# Reading the interface between a minibinder and a PIN family toxin

The site on this bacterial PIN family toxin poses a problem of mixed chemistry. Helical leucines lie among glutamate, histidine and small hydroxyl side chains, beside a glycine and a short loop with accessible backbone groups. A binder has to cover the nonpolar surface while leaving the polar groups either water or a hydrogen-bonding partner.

Target sequence: MIALDTNILVRYLIKDDPDQAVLATNFLANNRCFLHKSVLLELVWVLASPAGYKLSRETVHERLLHVLGLSCIESEDPTIVSQALTWYAEGMDFGDALHLASSSELAGLATFDKKFASTAEKLDAKPPITLIS

Starting minibinder, 76 residues: MTEEQREKILAWLRKYKEAFADAVEYYKANGEPSENTVKSIINMIKLFFFGLDDVPDEEIMEVIEEWIEEVLKEEQ

Predicted structure:
């Protein structure tokens, strides 16, 4: 099983470089691949960022579902990843969603970020947020 | 599975049709579902929907196949 770098997934999903897209697609077709949570976080940033591909939340979410549905890809902590994607689809920042989902066995998550706290409360997300002020 | 669970899964597959288009294309090209792709989608459905832990994979597969046939009918 071979870990994927973010750029392999970018070429596969975006296909803005046809030669690299073919290479990435063929690699995925011929290997068992592992998706680290850190790579997933970077992928979301690259796809959504104004400095990157500027894709909408809806498009990024759909592309992530596609990737996670590939039989060749096994993700790190799939229960955590699935919860993070659900909260992302509902409006939470993906980094915040991934951190909160990774904290499911903890008493809470502390933050200075009022927007993160209010979003988590609106979605009734667990564990509870401790907003430090 | 309950009829409510079945309808929720089907609605989800319709909503995210583009994410799972490869399953439809494989079925179209081969006349049968890709075993590995369908199993991967079953596992995702069990991760995203509560209350399916005791549901046999066969029941979820039937919903996926119904959805694939629905998509193929619409493309005619």
């Amino acid at each position: 099983m071979i870990a994927l770098d973010t750029n392999i997934l970018v070429r596969y999903l975006i296909k803005d470089d046809p030669d690299q897209a073919v290479l990435a697609t063929n690699f995925l077709a011929n290997n068992r691949c592992f998706l680290h949570k850190s790579v997933l976080l970077e992928l979301v940033w690259v796809l959504a960022s104004p400095a990157g591909y500027k894709l909408s939340r809806e498009t990024v979410h759909e592309r992530l579902l596609h990737v996670l549905g590939l039989s060749c890809i096994e993700s790190e902590d799939p229960t955590i990843v699935s919860q993070a994607l659900t909260w992302y689809a509902e409006g939470m920042d993906f980094g915040d969603a991934l951190h909160l989902a990774s904290s499911s066995e903890l008493a809470g998550l502390a933050t200075f970020d009022k927007k993160f706290a209010s979003t988590a409360e609106k979605l009734d997300a667990k564990p509870p947020i401790t907003l430090i002020s | 599975m309950t009829e409510e669970q079945r309808e929720k899964i089907l609605a989800w597959l319709r909503k995210y049709k583009e994410a799972f288009a490869d399953a439809v294309e494989y079925y179209k090209a081969n006349g049968e579902p890709s075993e590995n792709t369908v199993k991967s989608i079953i596992n995702m459905i069990k991760l995203f929907f509560f209350g399916l832990d005791d549901v046999p994979d066969e029941e979820i597969m039937e919903v996926i196949e119904e959805w694939i046939e629905e998509v193929l009918k619409e493309e005619q």

Every structure and outcome here reflects how a structure prediction model sees the interface, and none is a laboratory measurement. Each step makes one or more replacements in the incumbent, the best binder design so far, and is judged against it.

## 1. A19Q

A19Q ranks far lower than the starting design. Ala19, in the binder's first helix, rests against the target's Glu62, Leu65 and His66, and its backbone hydrogen-bonds to Glu62 and His66. With glutamine, the binder has no reliable placement, which suggests that this close approach leaves little room for a longer side chain.

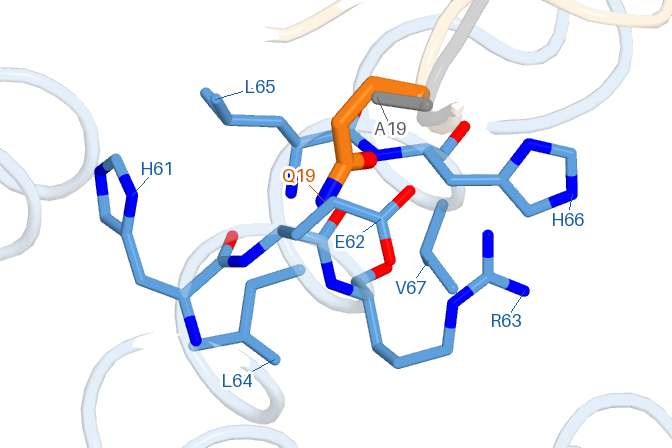
A19Q laid onto the incumbent's pose, with the old side chain gray, the new one orange and target residues including Glu62, Leu65 and His66 blue. Here and below, any dashes link polar atoms that lie close in one sampled model; the text follows the consensus of the predictions, so the two can differ.

## 2. Y16H

Y16H comes out far behind in the prediction. Tyr16, also in the first helix, lays its ring against the target's His61 and Leu65. The histidine variant cannot be positioned with confidence. In this background, a smaller, more polar ring may cover that surface too poorly.

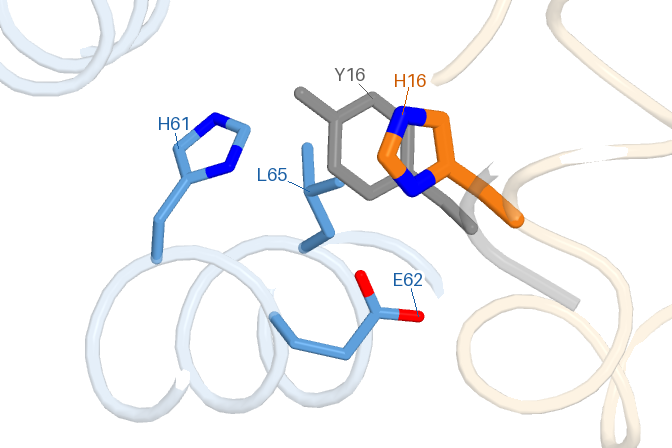
Y16H beside the target's His61, Glu62 and Leu65.

## 3. F48L

F48L makes a much poorer predicted binder. From the loop after the binder's second helix, Phe48 reaches the target's Leu65, Ser82 and Leu85. Leucine leaves the docking uncertain, so hydrophobicity alone seems insufficient in the starting pose, where the ring's reach may matter.

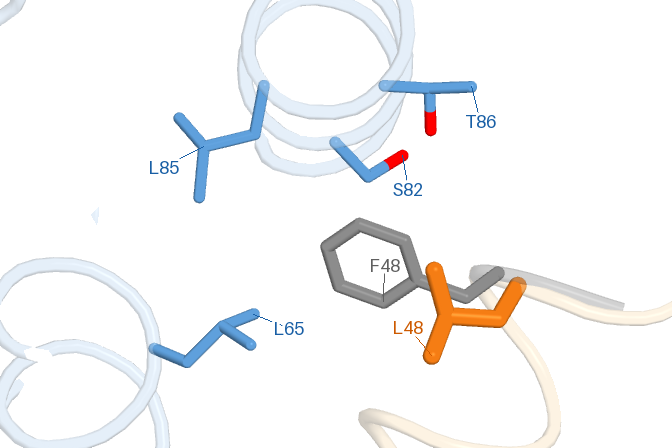
F48L laid onto the incumbent's pose, near the target's Leu65, Ser82 and Leu85.

## 4. A19H

With A19H, the design ranks far lower. Alanine's fit against the target's Glu62, Leu65 and His66 gives way to an unresolved interface. Like glutamine, an imidazole ring probably needs more space than this position offers.

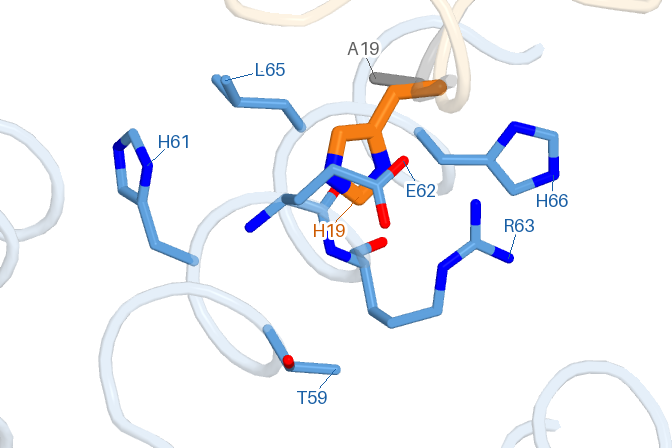
A19H laid onto the incumbent's pose, facing the target's Glu62, Leu65 and His66.

## 5. L47G

L47G falls far behind the incumbent. Leu47, in the binder's second helix, leans on the target's Pro78, and the glycine variant finds no dependable orientation. Glycine both removes the nonpolar side chain and tends to loosen a helix, and either effect could contribute.

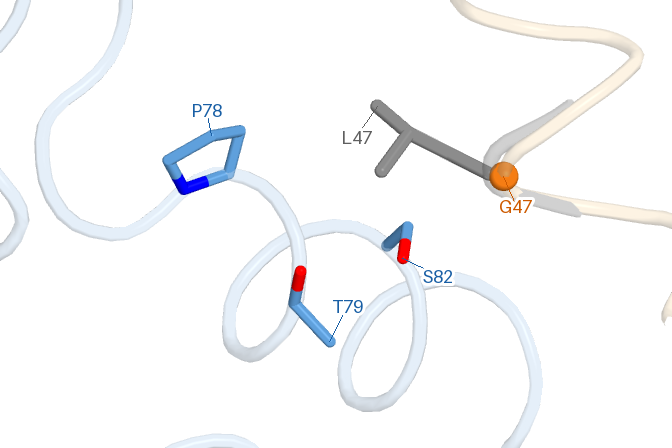
L47G laid onto the incumbent's pose, by the target's Pro78, Thr79 and Ser82.

## 6. F48Q

The prediction puts F48Q far behind. An amide replaces the ring that covers the target's Leu65, Ser82 and Leu85, and the complex becomes uncertain. Together with step 3, this suggests that the starting pose leans on the binder's Phe48.

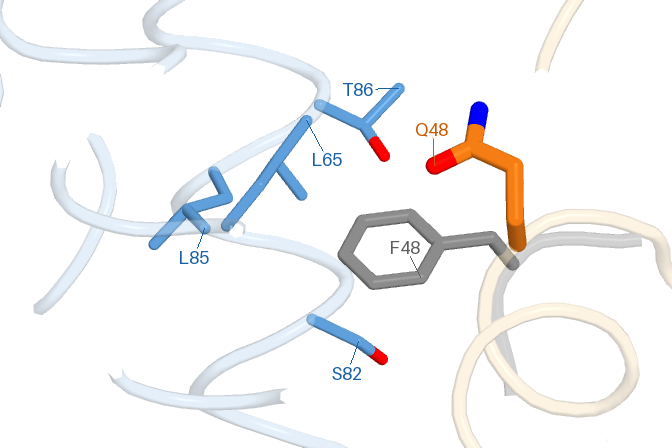
F48Q laid onto the incumbent's pose, near the target's Leu65, Ser82 and Leu85.

## 7. F20L

F20L ranks far lower. Phe20, in the binder's first helix, only grazes the target's Leu65, yet leucine leaves no trustworthy binding arrangement. So slight a contact does not explain the loss, though the ring might support the binder's own fold.

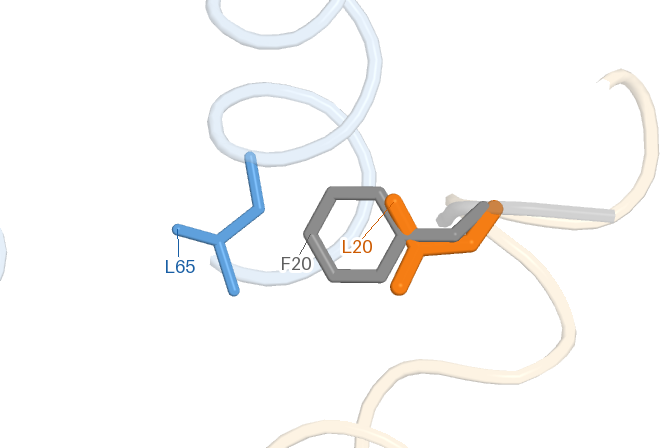
F20L laid onto the incumbent's pose, next to the target's Leu65.

## 8. Y16H+F49K

Y16H+F49K ranks higher and becomes the incumbent. Where the binder's Tyr16 meets the target's His61 and Leu65, His16 keeps the leucine contact and hydrogen-bonds to the target's Glu62, a natural partner for an imidazole. In the binder's loop, Phe49 has no lasting target contact, while Lys49 brushes the target's Glu90 and Leu123.

The pose also shifts. The binder's Phe20 settles against the target's Leu65 and Gly69, and its Asp22 against Leu70. The binder's Glu18, Ser40 and Met44 lose their packing with the target's Glu62, Ser71 and Leu68, respectively. Since Y16H alone ranks far lower, histidine's value appears to depend on context. F49K is never tried alone, so the gain belongs to the pair.

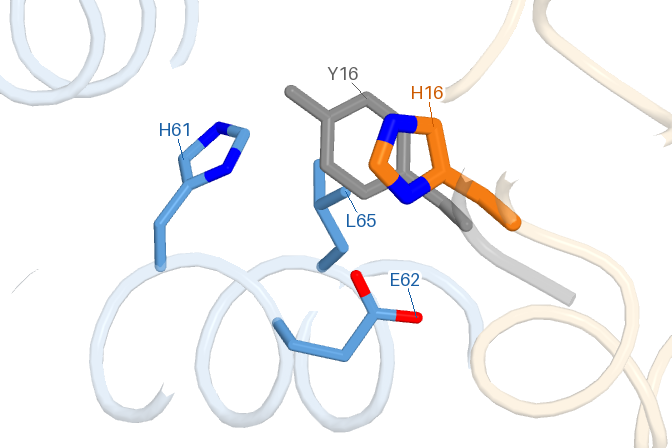
Y16H with the target's His61, Glu62 and Leu65.

## 9. N36M+T37H

N36M+T37H is a much poorer predicted binder. In the binder's second helix, Asn36 hydrogen-bonds to the backbone of the target's Ser71, while Thr37 bonds to the backbone of Gly69 and Ser71 and sits against Gly69. The variant has no credible placement. Larger side chains probably disrupt these short polar links, but the two replacements cannot be judged separately.

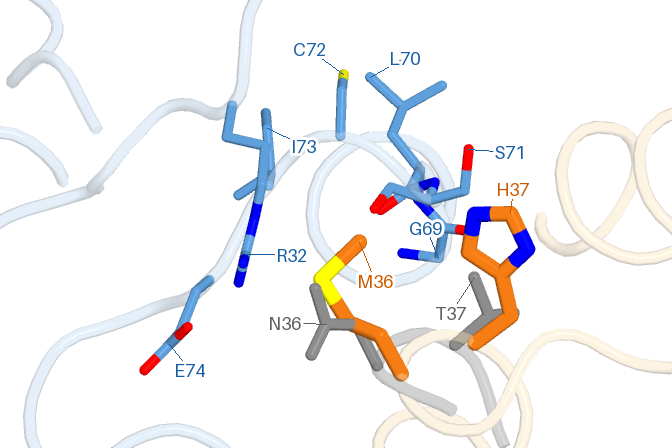
N36M+T37H laid onto the incumbent's pose, along the target's Gly69, Leu70 and Ser71.

## 10. Y26S

Y26S comes out far behind. Tyr26, in the binder's first helix, lies against Ser71 in the target's loop, and with serine the prediction cannot settle on a pose. Serine keeps a hydroxyl but presumably lacks the reach and surface of the ring.

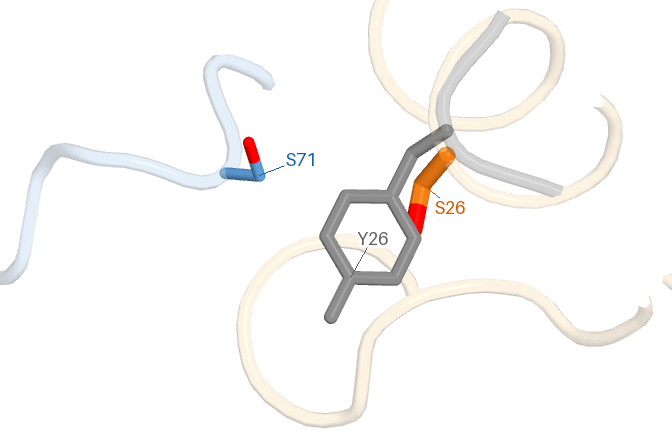
Y26S laid onto the incumbent's pose, opposite the target's Ser71.

## 11. F48Q

F48Q comes out ahead in the prediction and is carried forward. In the shifted pose, the binder's Phe48 has no consistent target contact, and Gln48 lightly touches the target's Thr86. The binder's Trp12 also leaves the target's Leu65. These contacts hardly explain the gain, although a polar side chain may suit a position released from the interface. The contrast with step 6 suggests that a replacement's cost depends on what the old residue does in the current pose.

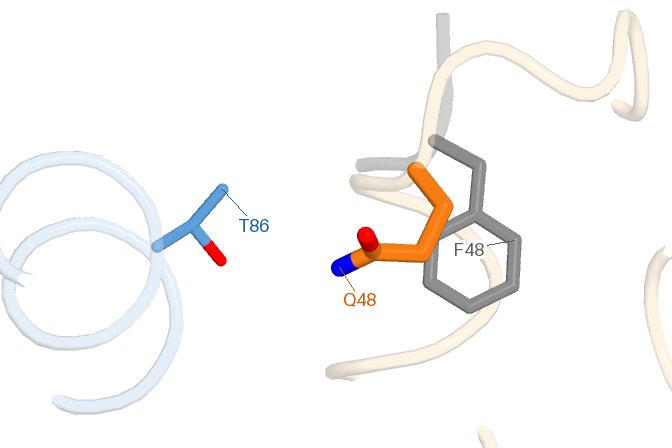
F48Q near the target's Thr86.

## 12. A19L

A19L ranks far lower. The binder's Ala19 still nestles against the target's Leu65 and His66, with a backbone hydrogen bond to His66, and leucine makes the docking unreliable. A nonpolar side chain fares like glutamine and histidine, pointing to size as the likely constraint.

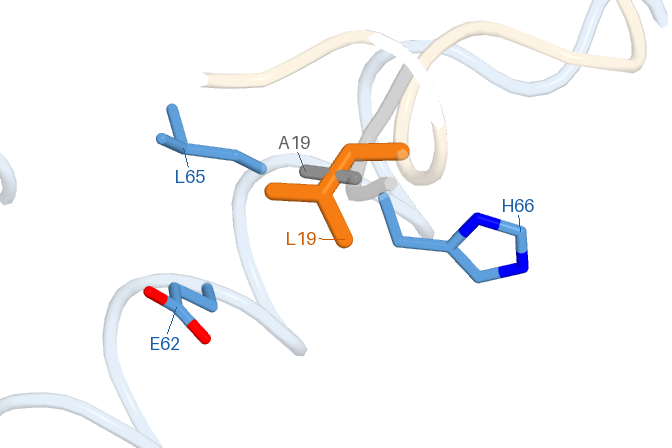
A19L with the target's Glu62, Leu65 and His66.

## 13. H16K

H16K gives a far poorer predicted binder. Lys16 preserves histidine's contact with the target's Leu65 but loses the hydrogen bond to Glu62, while the binder's Met44 regains the target's Leu68. A positive charge near glutamate is apparently no substitute for a well-placed donor.

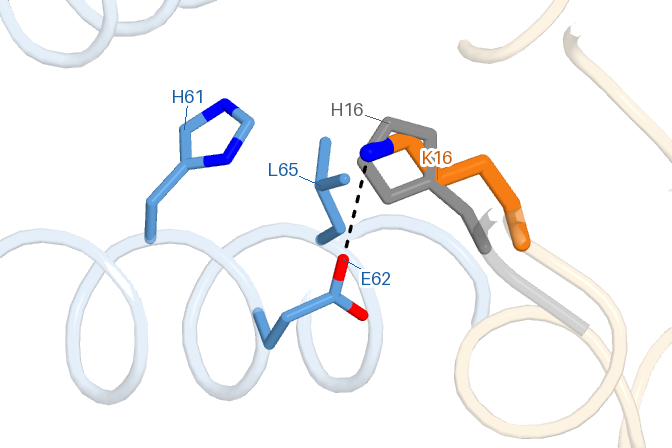
H16K beside the target's His61, Glu62 and Leu65.

## 14. Y26M

With Y26M, the design drops far behind. Tyrosine rests on the target's Ser71, whereas methionine only skims it. Neither a small polar residue nor a flexible nonpolar one stands in for the binder's Tyr26, suggesting that its broad, rigid ring matters.

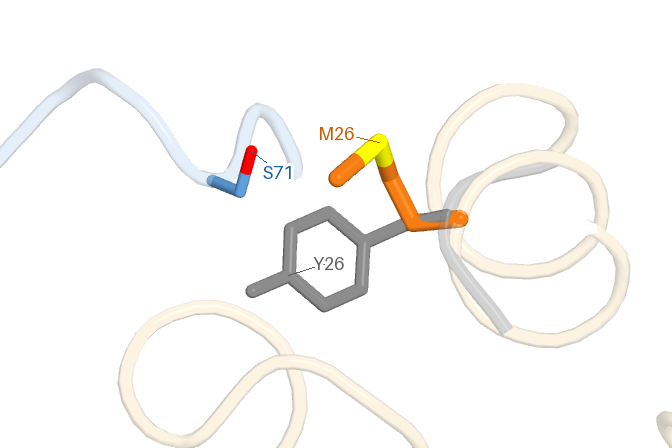
Y26M opposite the target's Ser71.

## 15. T37S+M44A

T37S+M44A ranks lower. The binder's Ser37 keeps threonine's hydrogen bonds to the target backbone at Gly69 and Ser71 but loses the packing against Gly69. Further along the second helix, Met44 covers the target's Leu65, which Ala44 scarcely reaches. Reduced nonpolar contact is a plausible cause, with each replacement's share unknown.

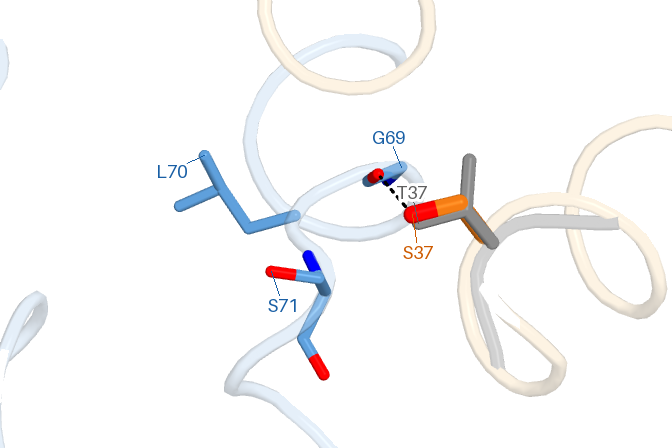
T37S along the target's Gly69, Leu70 and Ser71.

## 16. S40F

S40F ranks far higher and joins the incumbent. Ser40, in the binder's second helix, hydrogen-bonds to the backbone of the target's Leu68. Phe40 instead spreads across the target's Leu65, Leu68, Gly69 and Leu85. The binder's Met44 gains the target's Ser82 and Leu85, while its Asp22 loses a hydrogen bond to the target's Ser71 backbone.

Burying this leucine-rich patch probably outweighs the lost hydrogen bonds. The target's glycine, having no side chain, may also leave room for the ring.

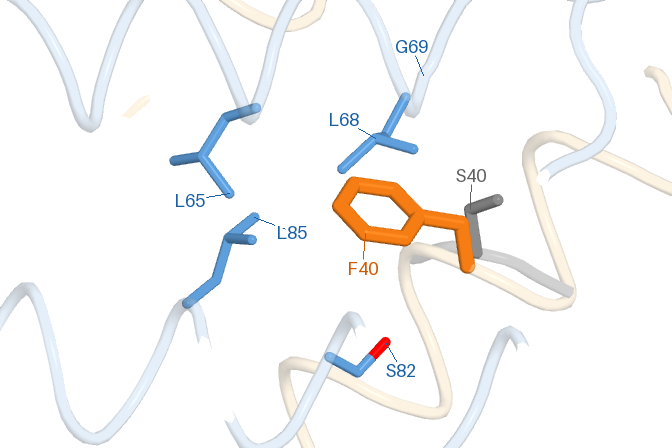
S40F among the target's Leu65, Leu68, Gly69, Ser82 and Leu85.

## 17. A19N+F20L

A19N+F20L comes out behind in the prediction. The binder's Asn19 meets the target's Glu62 in place of alanine's contacts with Leu65 and His66, and Leu20 retains only a trace of phenylalanine's contact with Leu65. The binder's His16 loses its hydrogen bond to Glu62, while its Asp22 gains bonds to the target's Ser71, including the backbone. The first helix seems less well seated, though either replacement could be responsible.

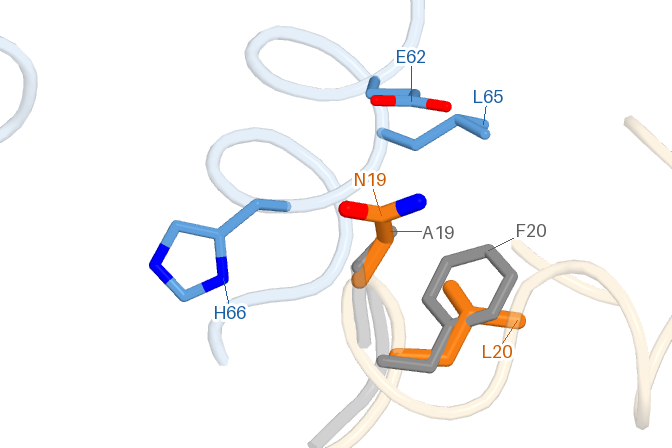
A19N+F20L facing the target's Glu62, Leu65 and His66.

## 18. A19N+F40V

A19N+F40V is a much poorer predicted binder. The binder's Asn19 keeps the target's Leu65 but loses His66, and Val40 reaches only Leu68 of the target patch under Phe40. Again the binder's His16 lets go of the target's Glu62 and its Asp22 bonds to Ser71, and its Phe20 gains Gly69. The changes shared with step 17 plausibly follow from A19N. The steeper fall may reflect valine's short reach, but no variant isolates it.

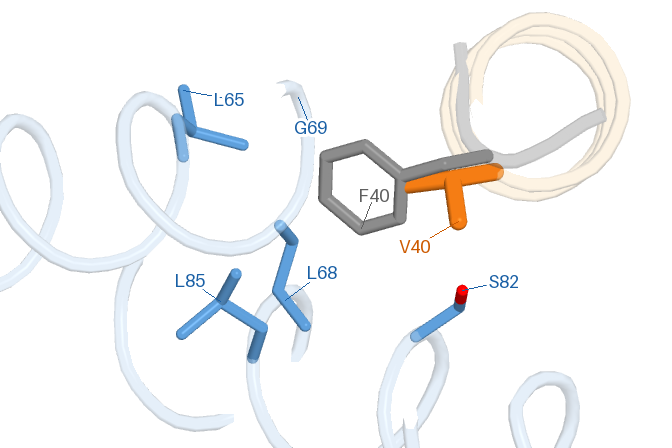
F40V among the target's Leu65, Leu68, Gly69, Ser82 and Leu85.

## The resulting design

The best design is the incumbent from step 16, carrying Y16H+S40F+F48Q+F49K. It ranks far higher than the start, and its interface is predicted with confidence.

Final sequence: MTEEQREKILAWLRKHKEAFADAVEYYKANGEPSENTVKFIINMIKLQKFGLDDVPDEEIMEVIEEWIEEVLKEEQ

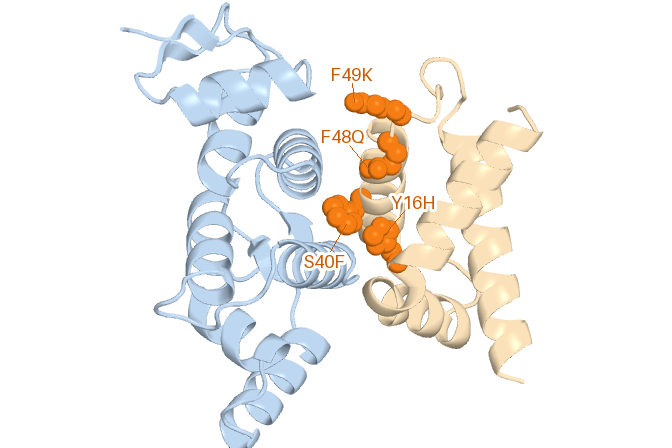
The whole final complex, with the target pale blue, the binder pale orange and the side chains that differ from the start as orange spheres.

## What this target wants from a binder

The predictions favor broad nonpolar cover over the target's Leu65, Leu68, Gly69 and Leu85. The clearest evidence supports an aromatic ring at binder position 40, accompanied by Phe20 and Met44. The binder's Leu47 extends the interface to the target's Ser82, Gln83 and Thr86.

Around that patch, they favor a close fit: a small alanine at binder position 19 against the target's Leu65 and His66, tyrosine at 26 against the target's Ser71, and threonine at 37 bonding to the target's Gly69 backbone. Histidine at binder position 16 serves as a partner for the target's Glu62, but comes out ahead only together with the binder's Lys49. Binder position 48 favors glutamine once the pose no longer uses its ring.

The predictions argue against enlarging binder residue 19, removing the ring at 26, trading His16 for lysine, or placing bulky residues at 36 and 37 together. They also disfavor trimming side chains that cover the target's leucines, even when hydrogen bonds are kept or gained elsewhere.